Client: My target is a general secretion pathway protein-related protein from Actinomycetota: MTQEETKSYTVHHLKLAGRTDALFSDEALGLIHQVSRGLPRAVNNLARQALIATFANKSAIVDEKSARQAISEVDSE

The starting antibody Fv is: VH: EVQLVQSGAEVKKPGASVKVSCKASGYFFLIREFHWVRQAPGQGLEWIGGIIAFNGKTFYRRKFQGRVTMTADTSTSTVYMELSSLRSEDTAVYYCARKKLIPRTLAYWGQGTLVTVSS VL: DVQVTQSPSSLSASVGDRVTITCRSSESLLNSKGVDLLSWYLHKPGKAPQLLIYEASNRASGVPDRFSGSGSGTDFTLTISSLQPEDFATYYCQQSLTDLWTFGQGTKVEIK

Predicted complex (target, then binder):
């Protein structure tokens, strides 16, 4: 997937789960696209890990920090 | 823990080919990008090329274009580098490395594979 | 291709000395986001290369404070503030601005 397709896919998936497309910053979506290489399964896994980090940080949105935390976990595997 | 385990040392004659393997531990193999770097005796590090595991897309240094083939096998989490038409100048230790996702650096390296080309 | 050239090619120093190695690029390594795509690696005989510095000035995880990187654009420096016996190695700069990566020639640091 392209960067725009990754953004649209991530937003669409969260809308189906009853969430808004304002949950991810543009910076977080850019990092997820870069790391996942646009692969849908990798996008899903990274987005979920970034959401877990967002909740642990008690943040209102998935920001760049939360995305970097998810990526750091994947780099360690 | 990230581990990259390479195949053992090889001795080849000029004109032959060699195929070196690099088995990656852990998960997420499909999003990984692997690079190959060599060091000939008395020489510095030389980048050969890289491969994206998911689609097999490769990037080769122009010097090696036409002689090098890199492949990835998702079922075994293994990447390969094959170098053909070997010459004595190809004698080197060959390293595989896994690029970090962020920052984009070679932070994880295999143990190296000595390839000796002699007549 | 983008060329990177190191100086000196070798040096000898004593434990405790301050060591400086330079790397010059044929093109600016500053990308559109203002990041210098220059890394430094350490390589010892019989061991795999080890990342020391990324993006010109950031220490990789586990790298001691005595290693620091500086510079921008075309001119970069690796500094070892107080040389230790384990710092005997060859040091390489490496550019990743393009998809075709290049290493410098290396600088061999010998401990007296």

How does it sit?

Consultant: Every structure and binding outcome here is a prediction, with no measurement behind it. With each chain numbered sequentially, heavy-chain Leu101 and Ile102 in CDR-H3 rest on the target's helical Val35 and Ile71. Heavy-chain Arg32, Arg98 and Tyr108 hydrogen-bond to the target backbone along Val74 to Glu77, while heavy-chain Glu33 forms a salt bridge with target Arg37.

Client: What does heavy-chain I102L do?

Consultant: It is predicted to boost binding. Leucine keeps target Val35 and trades packing against Ile71 for a backbone hydrogen bond to Asp75. Moving the side-chain branch outward may let the loop settle differently. This mutant becomes the parent.

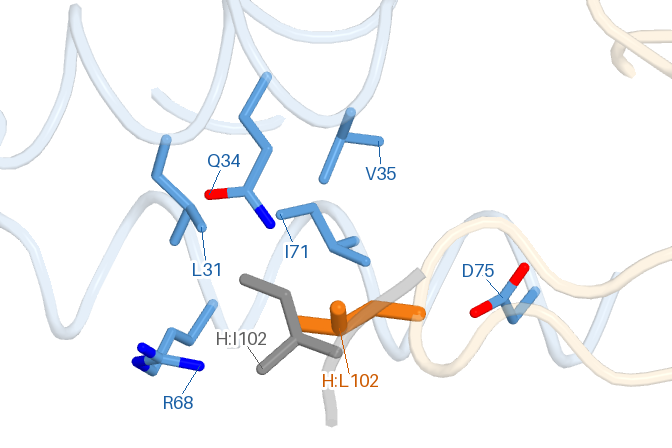
Heavy-chain I102L near target Val35, Ile71 and Asp75, with the old side chain gray, the new one orange and target residues blue. Dashes in these pictures mark polar contacts in a single prediction; some don't hold up in repeat predictions, and the text doesn't count them.

Client: And heavy-chain Y27N+F54S?

Consultant: A large boost in binding is predicted. In CDR-H1, Asn27 hydrogen-bonds to target Glu77, which tyrosine only grazes. In CDR-H2, Ser54 gives up most of phenylalanine's contact with target Leu39 and Arg41. The new bond or the reduced bulk could be responsible, and both substitutions carry forward.

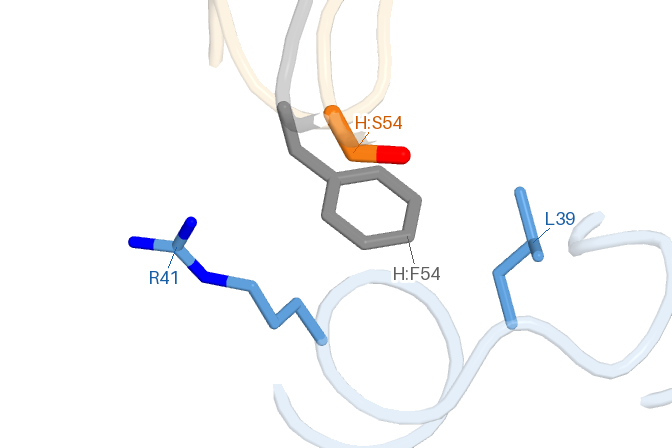
Heavy-chain F54S beside target Leu39 and Arg41.

Client: What about heavy-chain I52A+R98K?

Consultant: That pair is predicted to diminish binding. Ala52 loses isoleucine's packing against target Arg37, and Lys98 loses arginine's hydrogen bonds to the backbone of target Asp75 and Glu77. Either loss could matter, and the parent stays.

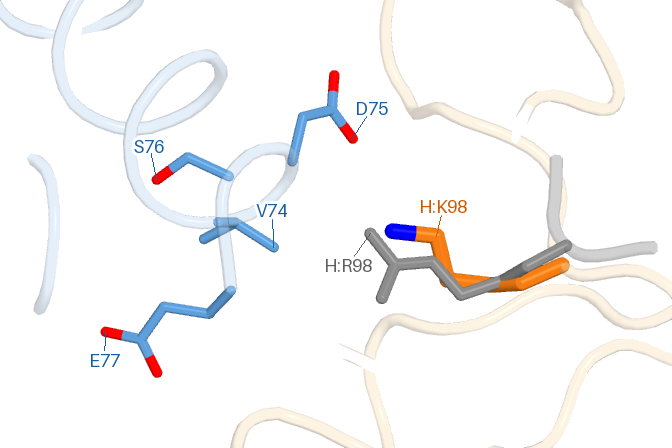
Heavy-chain R98K beside target Val74 through Glu77.

Client: How does heavy-chain S54R + light-chain D99K fare?

Consultant: Predicted binding diminishes sharply. Heavy-chain Arg54 lies against target Leu39 more fully than serine, but the light-chain substitution breaks a salt bridge with target Arg37, and the pose shifts. Reversing a charge near that arginine is a plausible cause, though this mutant doesn't isolate it.

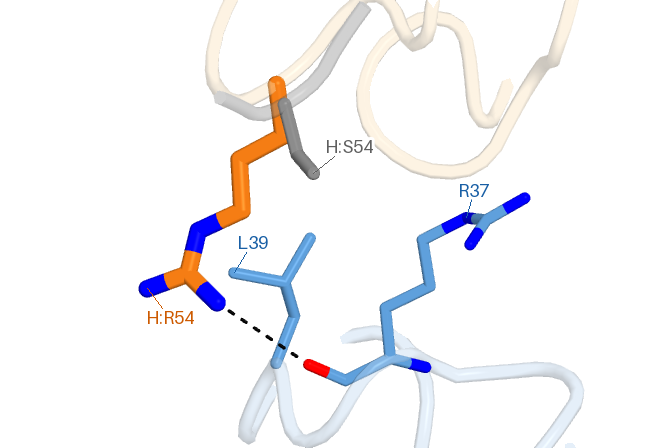
Heavy-chain S54R near target Arg37 and Leu39, with the old binder laid onto the new pose.

Client: And heavy-chain R98K+L102F?

Consultant: It is predicted to diminish binding greatly. Phe102 keeps the backbone hydrogen bond to target Asp75, while Lys98 again loses arginine's bonds. Both mutants with Lys98 suffer, suggesting that one amino group cannot replace arginine's several donors, although the bulky ring may contribute.

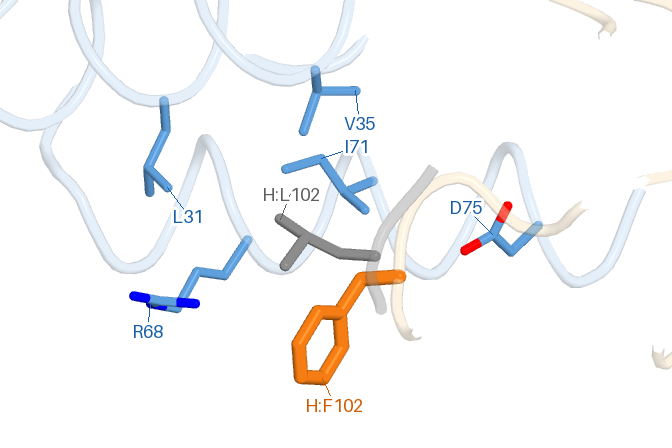
Heavy-chain L102F among target Leu31, Val35, Ile71 and Asp75.

Client: What happens with heavy-chain R32T alone?

Consultant: Binding is predicted to diminish steeply. Arg32 lies against target Val74 and bonds to the backbone of Val74 and Glu77, whereas threonine, probably too short, holds no lasting contact. The pose shifts, and heavy-chain Asn27 and Phe28 also let go of target Glu77.

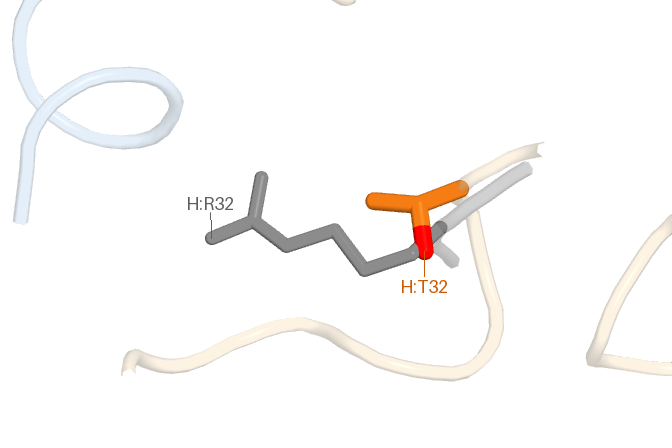
Heavy-chain R32T, with the old binder laid onto the new pose and no target residue close enough to draw.

Client: And light-chain K33N?

Consultant: Predicted binding is essentially unchanged. Lysine's hydrogen bond to target Gln34 gives way to a glancing contact, so that CDR-L1 bond appears dispensable. The parent keeps lysine.

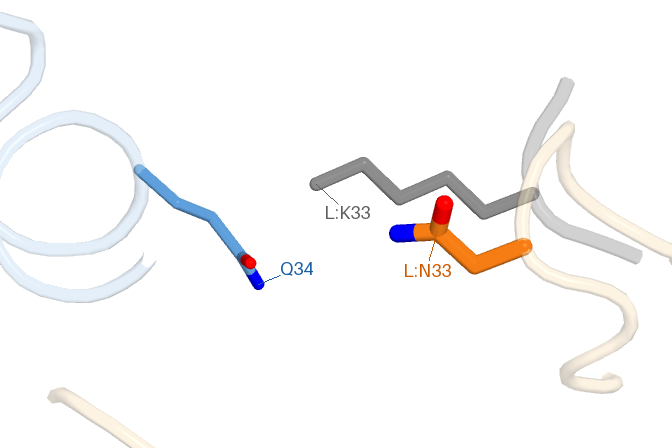
Light-chain K33N beside target Gln34.

Client: What of heavy-chain I52E+L101N?

Consultant: These are predicted to diminish binding severely. Glu52 keeps the packing against target Arg37 and adds a salt bridge. Asn101 adds a hydrogen bond to target Asp75 but loses leucine's packing against Ile71, Val74 and Asp75, and the pose moves. The polar gains apparently cannot repay the lost hydrophobic cover.

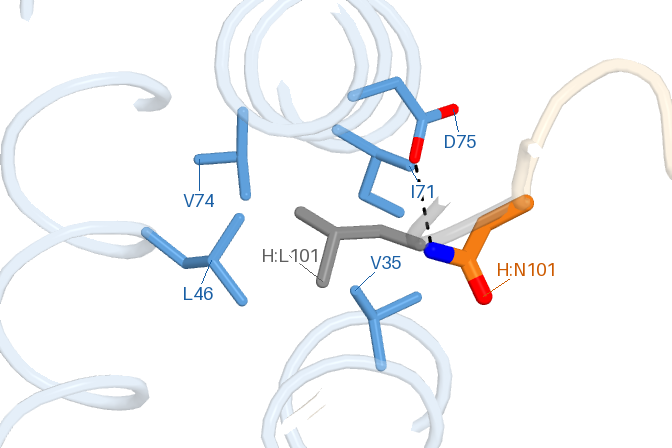
Heavy-chain L101N among target Val35, Ile71, Val74 and Asp75.

Client: How about heavy-chain F28L+P103Y?

Consultant: This mutant is predicted to boost binding. Phe28 contacts target Gln49, Val74 and Glu77, whereas Leu28 settles against Ala42 and Asn45. Tyr103 just brushes target Arg68, where proline has no stable contact. Heavy-chain Leu30 and Ile31 gain contacts along target Ser36, Arg37 and Leu39, though heavy-chain Asn27 loses its bond. CDR-H1 may be better seated, but neither substitution can take sole credit. Both join the parent.

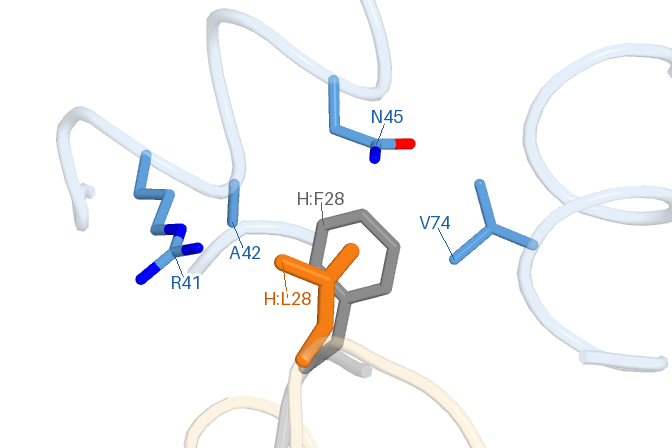
Heavy-chain F28L near target Ala42, Asn45 and Val74, with the old binder laid onto the new pose.

Client: And heavy-chain R32L+E33Y?

Consultant: Greatly diminished binding is predicted. In the parent, Arg32 bonds to the backbone of target Val74 and Glu33 pairs with target Arg37. The new side chains lack that chemistry, but the mutant has no reliable pose from which to read contacts.

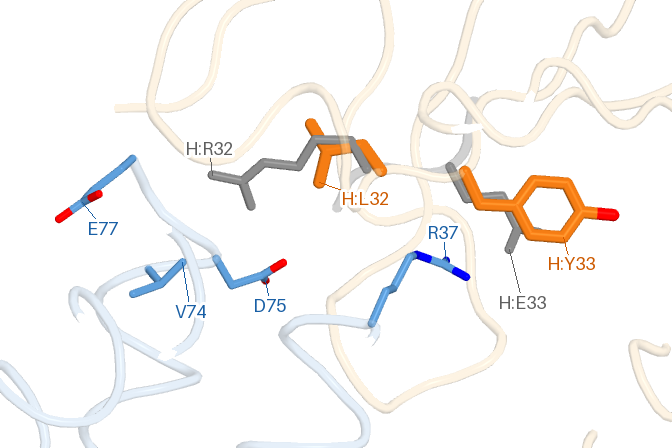
Heavy-chain R32L+E33Y laid onto the parent's pose, near target Arg37 and Val74.

Client: What does heavy-chain S54D+Y108K give?

Consultant: It is predicted to diminish binding markedly. Asp54 engages more than serine does, touching target Leu39 and forming a salt bridge and backbone hydrogen bond with Arg41. However, Lys108 loses all of tyrosine's packing and hydrogen bonding with target Asp75, which may outweigh those gains.

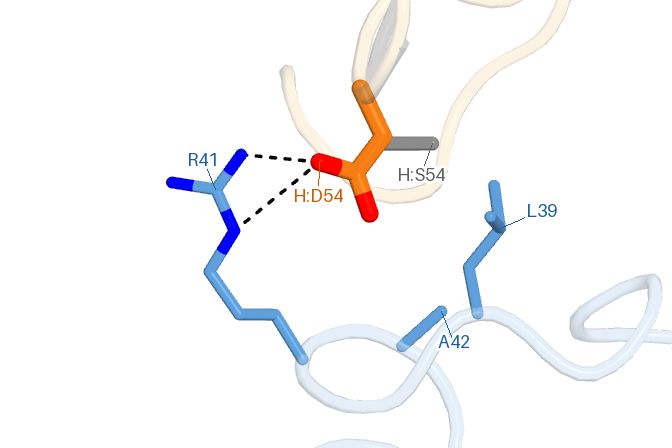
Heavy-chain S54D near target Leu39 and Arg41, with the old binder laid onto the new pose.

Client: And heavy-chain I31Y+K100R?

Consultant: Predicted binding diminishes. Arg100 preserves lysine's salt bridge to target Asp75. Tyr31 packs more widely and bonds to target Ala42 and Asn45, but loses the backbone bond to Arg37. Heavy-chain Leu28 loses its hold on those same Ala42 and Asn45, so the ring may be crowding it out.

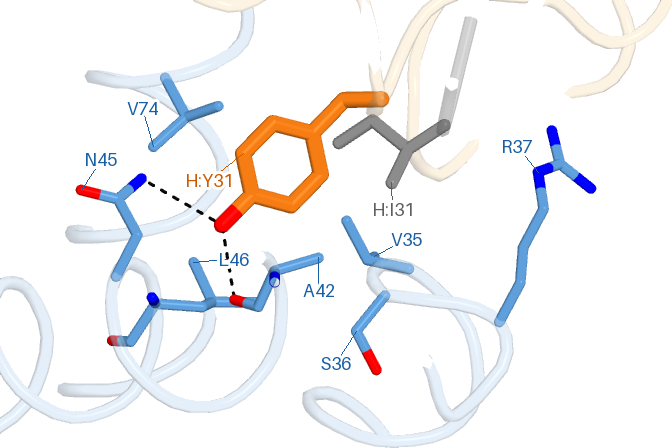
Heavy-chain I31Y among target Ser36, Arg37, Ala42 and Asn45.

Client: What about heavy-chain L101N+Y108S?

Consultant: Binding is predicted to diminish drastically, and no trustworthy pose emerges. The pair removes the leucine covering target Val35, Ile71 and Val74 along with the tyrosine holding Asp75. Both probably matter, although neither position is changed alone.

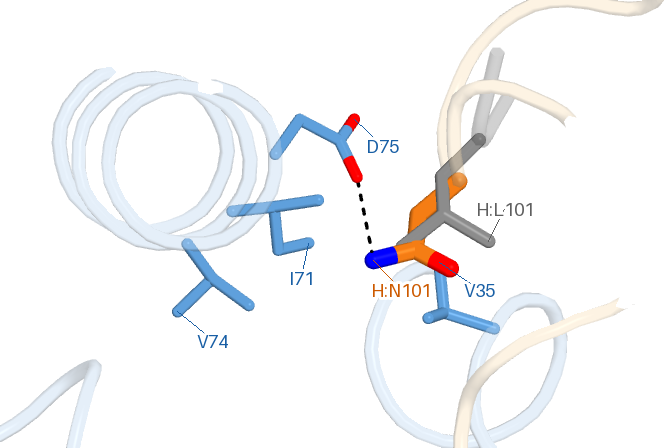
Heavy-chain L101N with target Val35, Ile71, Val74 and Asp75.

Client: And heavy-chain R32F+K100R?

Consultant: Predicted binding stays about level, so the parent remains. Phe32 loses the bond to target Val74 and Arg100 the salt bridge to target Asp75, each retaining only faint contact. Heavy-chain Arg98 picks up a salt bridge to that aspartate, which may compensate. Arg32 thus seems replaceable in some settings.

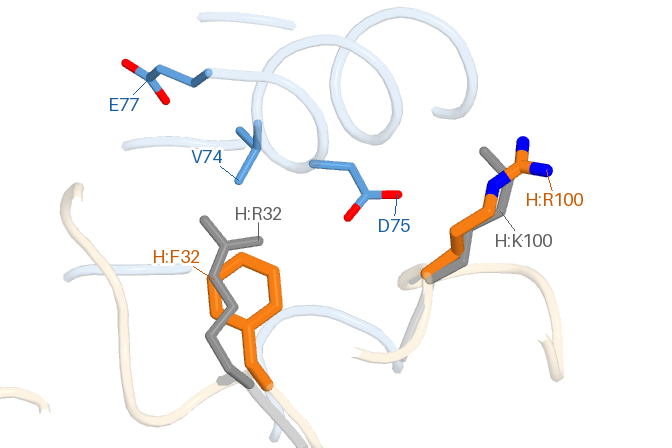
Heavy-chain R32F+K100R near target Val74, Asp75 and Glu77.

Client: How does heavy-chain E33D compare?

Consultant: It makes little difference to predicted binding and isn't kept. The shorter acid still pairs with target Arg37, although heavy-chain Ile31 and Ile52 lose their contacts with that arginine. Charge seems to count for more than length here.

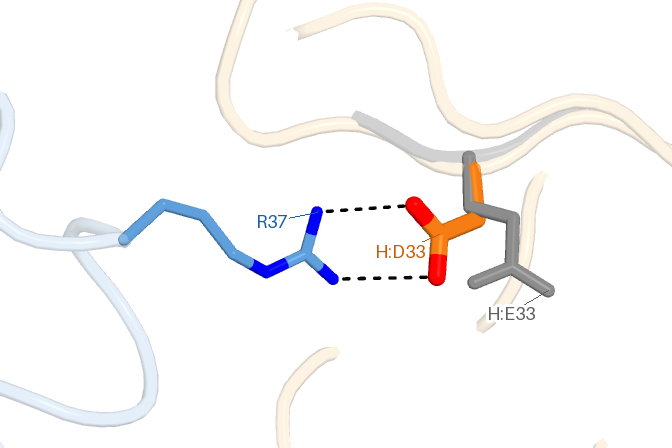
Heavy-chain E33D beside target Arg37.

Client: And heavy-chain R32P?

Consultant: That substitution is predicted to diminish binding strongly. Proline cannot donate arginine's hydrogen bond to target Val74, and its ring may distort CDR-H1. The pose is too uncertain to confirm this.

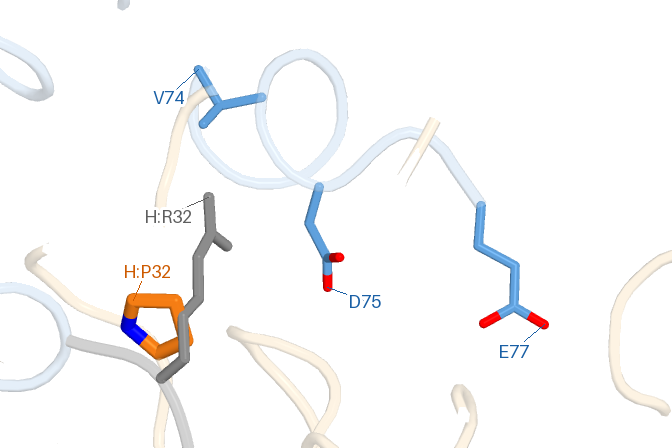
Heavy-chain R32P with target Val74, Asp75 and Glu77.

Client: What does heavy-chain L28I do?

Consultant: The prediction is diminished binding. Isoleucine keeps target Asn45 but loses Ala42, perhaps because branching near the backbone fits this helix less well. Heavy-chain Asn27 regains its bond to target Glu77, and heavy-chain Leu102 trades target Leu31 for Arg68.

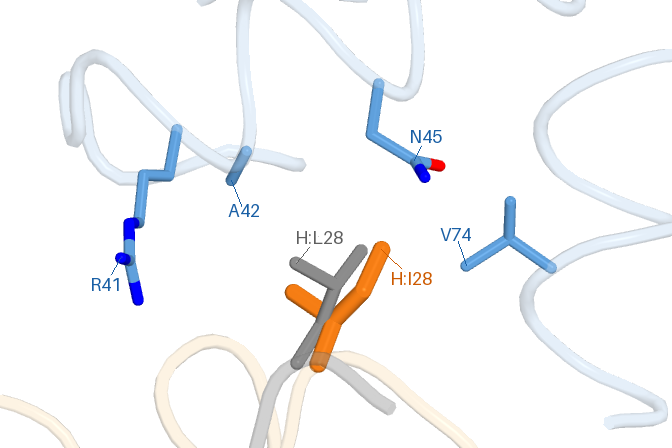
Heavy-chain L28I near target Ala42 and Asn45.

Client: Which design comes out best?

Consultant: The one carrying heavy-chain Y27N+F28L+F54S+I102L+P103Y, which has a confidently modelled interface and is predicted to bind far better than the start: VH: EVQLVQSGAEVKKPGASVKVSCKASGNLFLIREFHWVRQAPGQGLEWIGGIIASNGKTFYRRKFQGRVTMTADTSTSTVYMELSSLRSEDTAVYYCARKKLLYRTLAYWGQGTLVTVSS VL: DVQVTQSPSSLSASVGDRVTITCRSSESLLNSKGVDLLSWYLHKPGKAPQLLIYEASNRASGVPDRFSGSGSGTDFTLTISSLQPEDFATYYCQQSLTDLWTFGQGTKVEIK

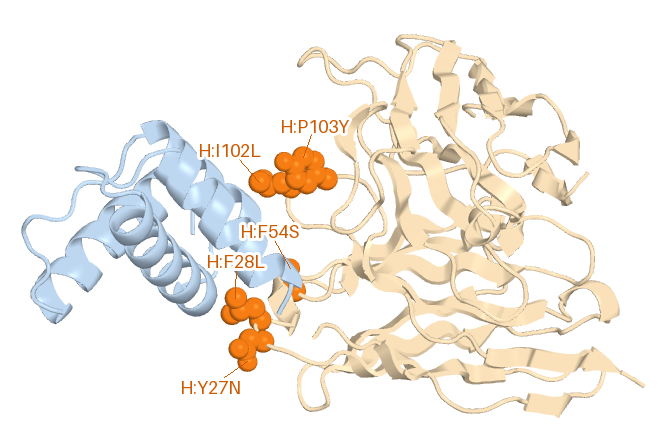
The final complex, with the target pale blue, the binder pale orange and side chains that differ from the start as orange spheres.

Client: So what does this target want from a binder?

Consultant: The predictions favor leucines at heavy-chain 101 and 102, covering target Leu31, Val35, Ile71 and Val74. Around target Asp75 they favor donors and positive charge, supplied by heavy-chain Arg98, Lys100 and Tyr108. Target Arg37 appears to suit acids at heavy-chain 33 and light-chain 99. On the heavy chain, they also prefer leucine to isoleucine at 28, and favor keeping Ile31, Arg32 and the Asn27 and Ser54 pair.

They disfavor threonine or proline at heavy-chain 32 and, on evidence from paired substitutions, asparagine at heavy-chain 101, lysine at heavy-chain 98 or light-chain 99, and loss of heavy-chain Tyr108. An added salt bridge elsewhere is not expected to make up for losing these central contacts.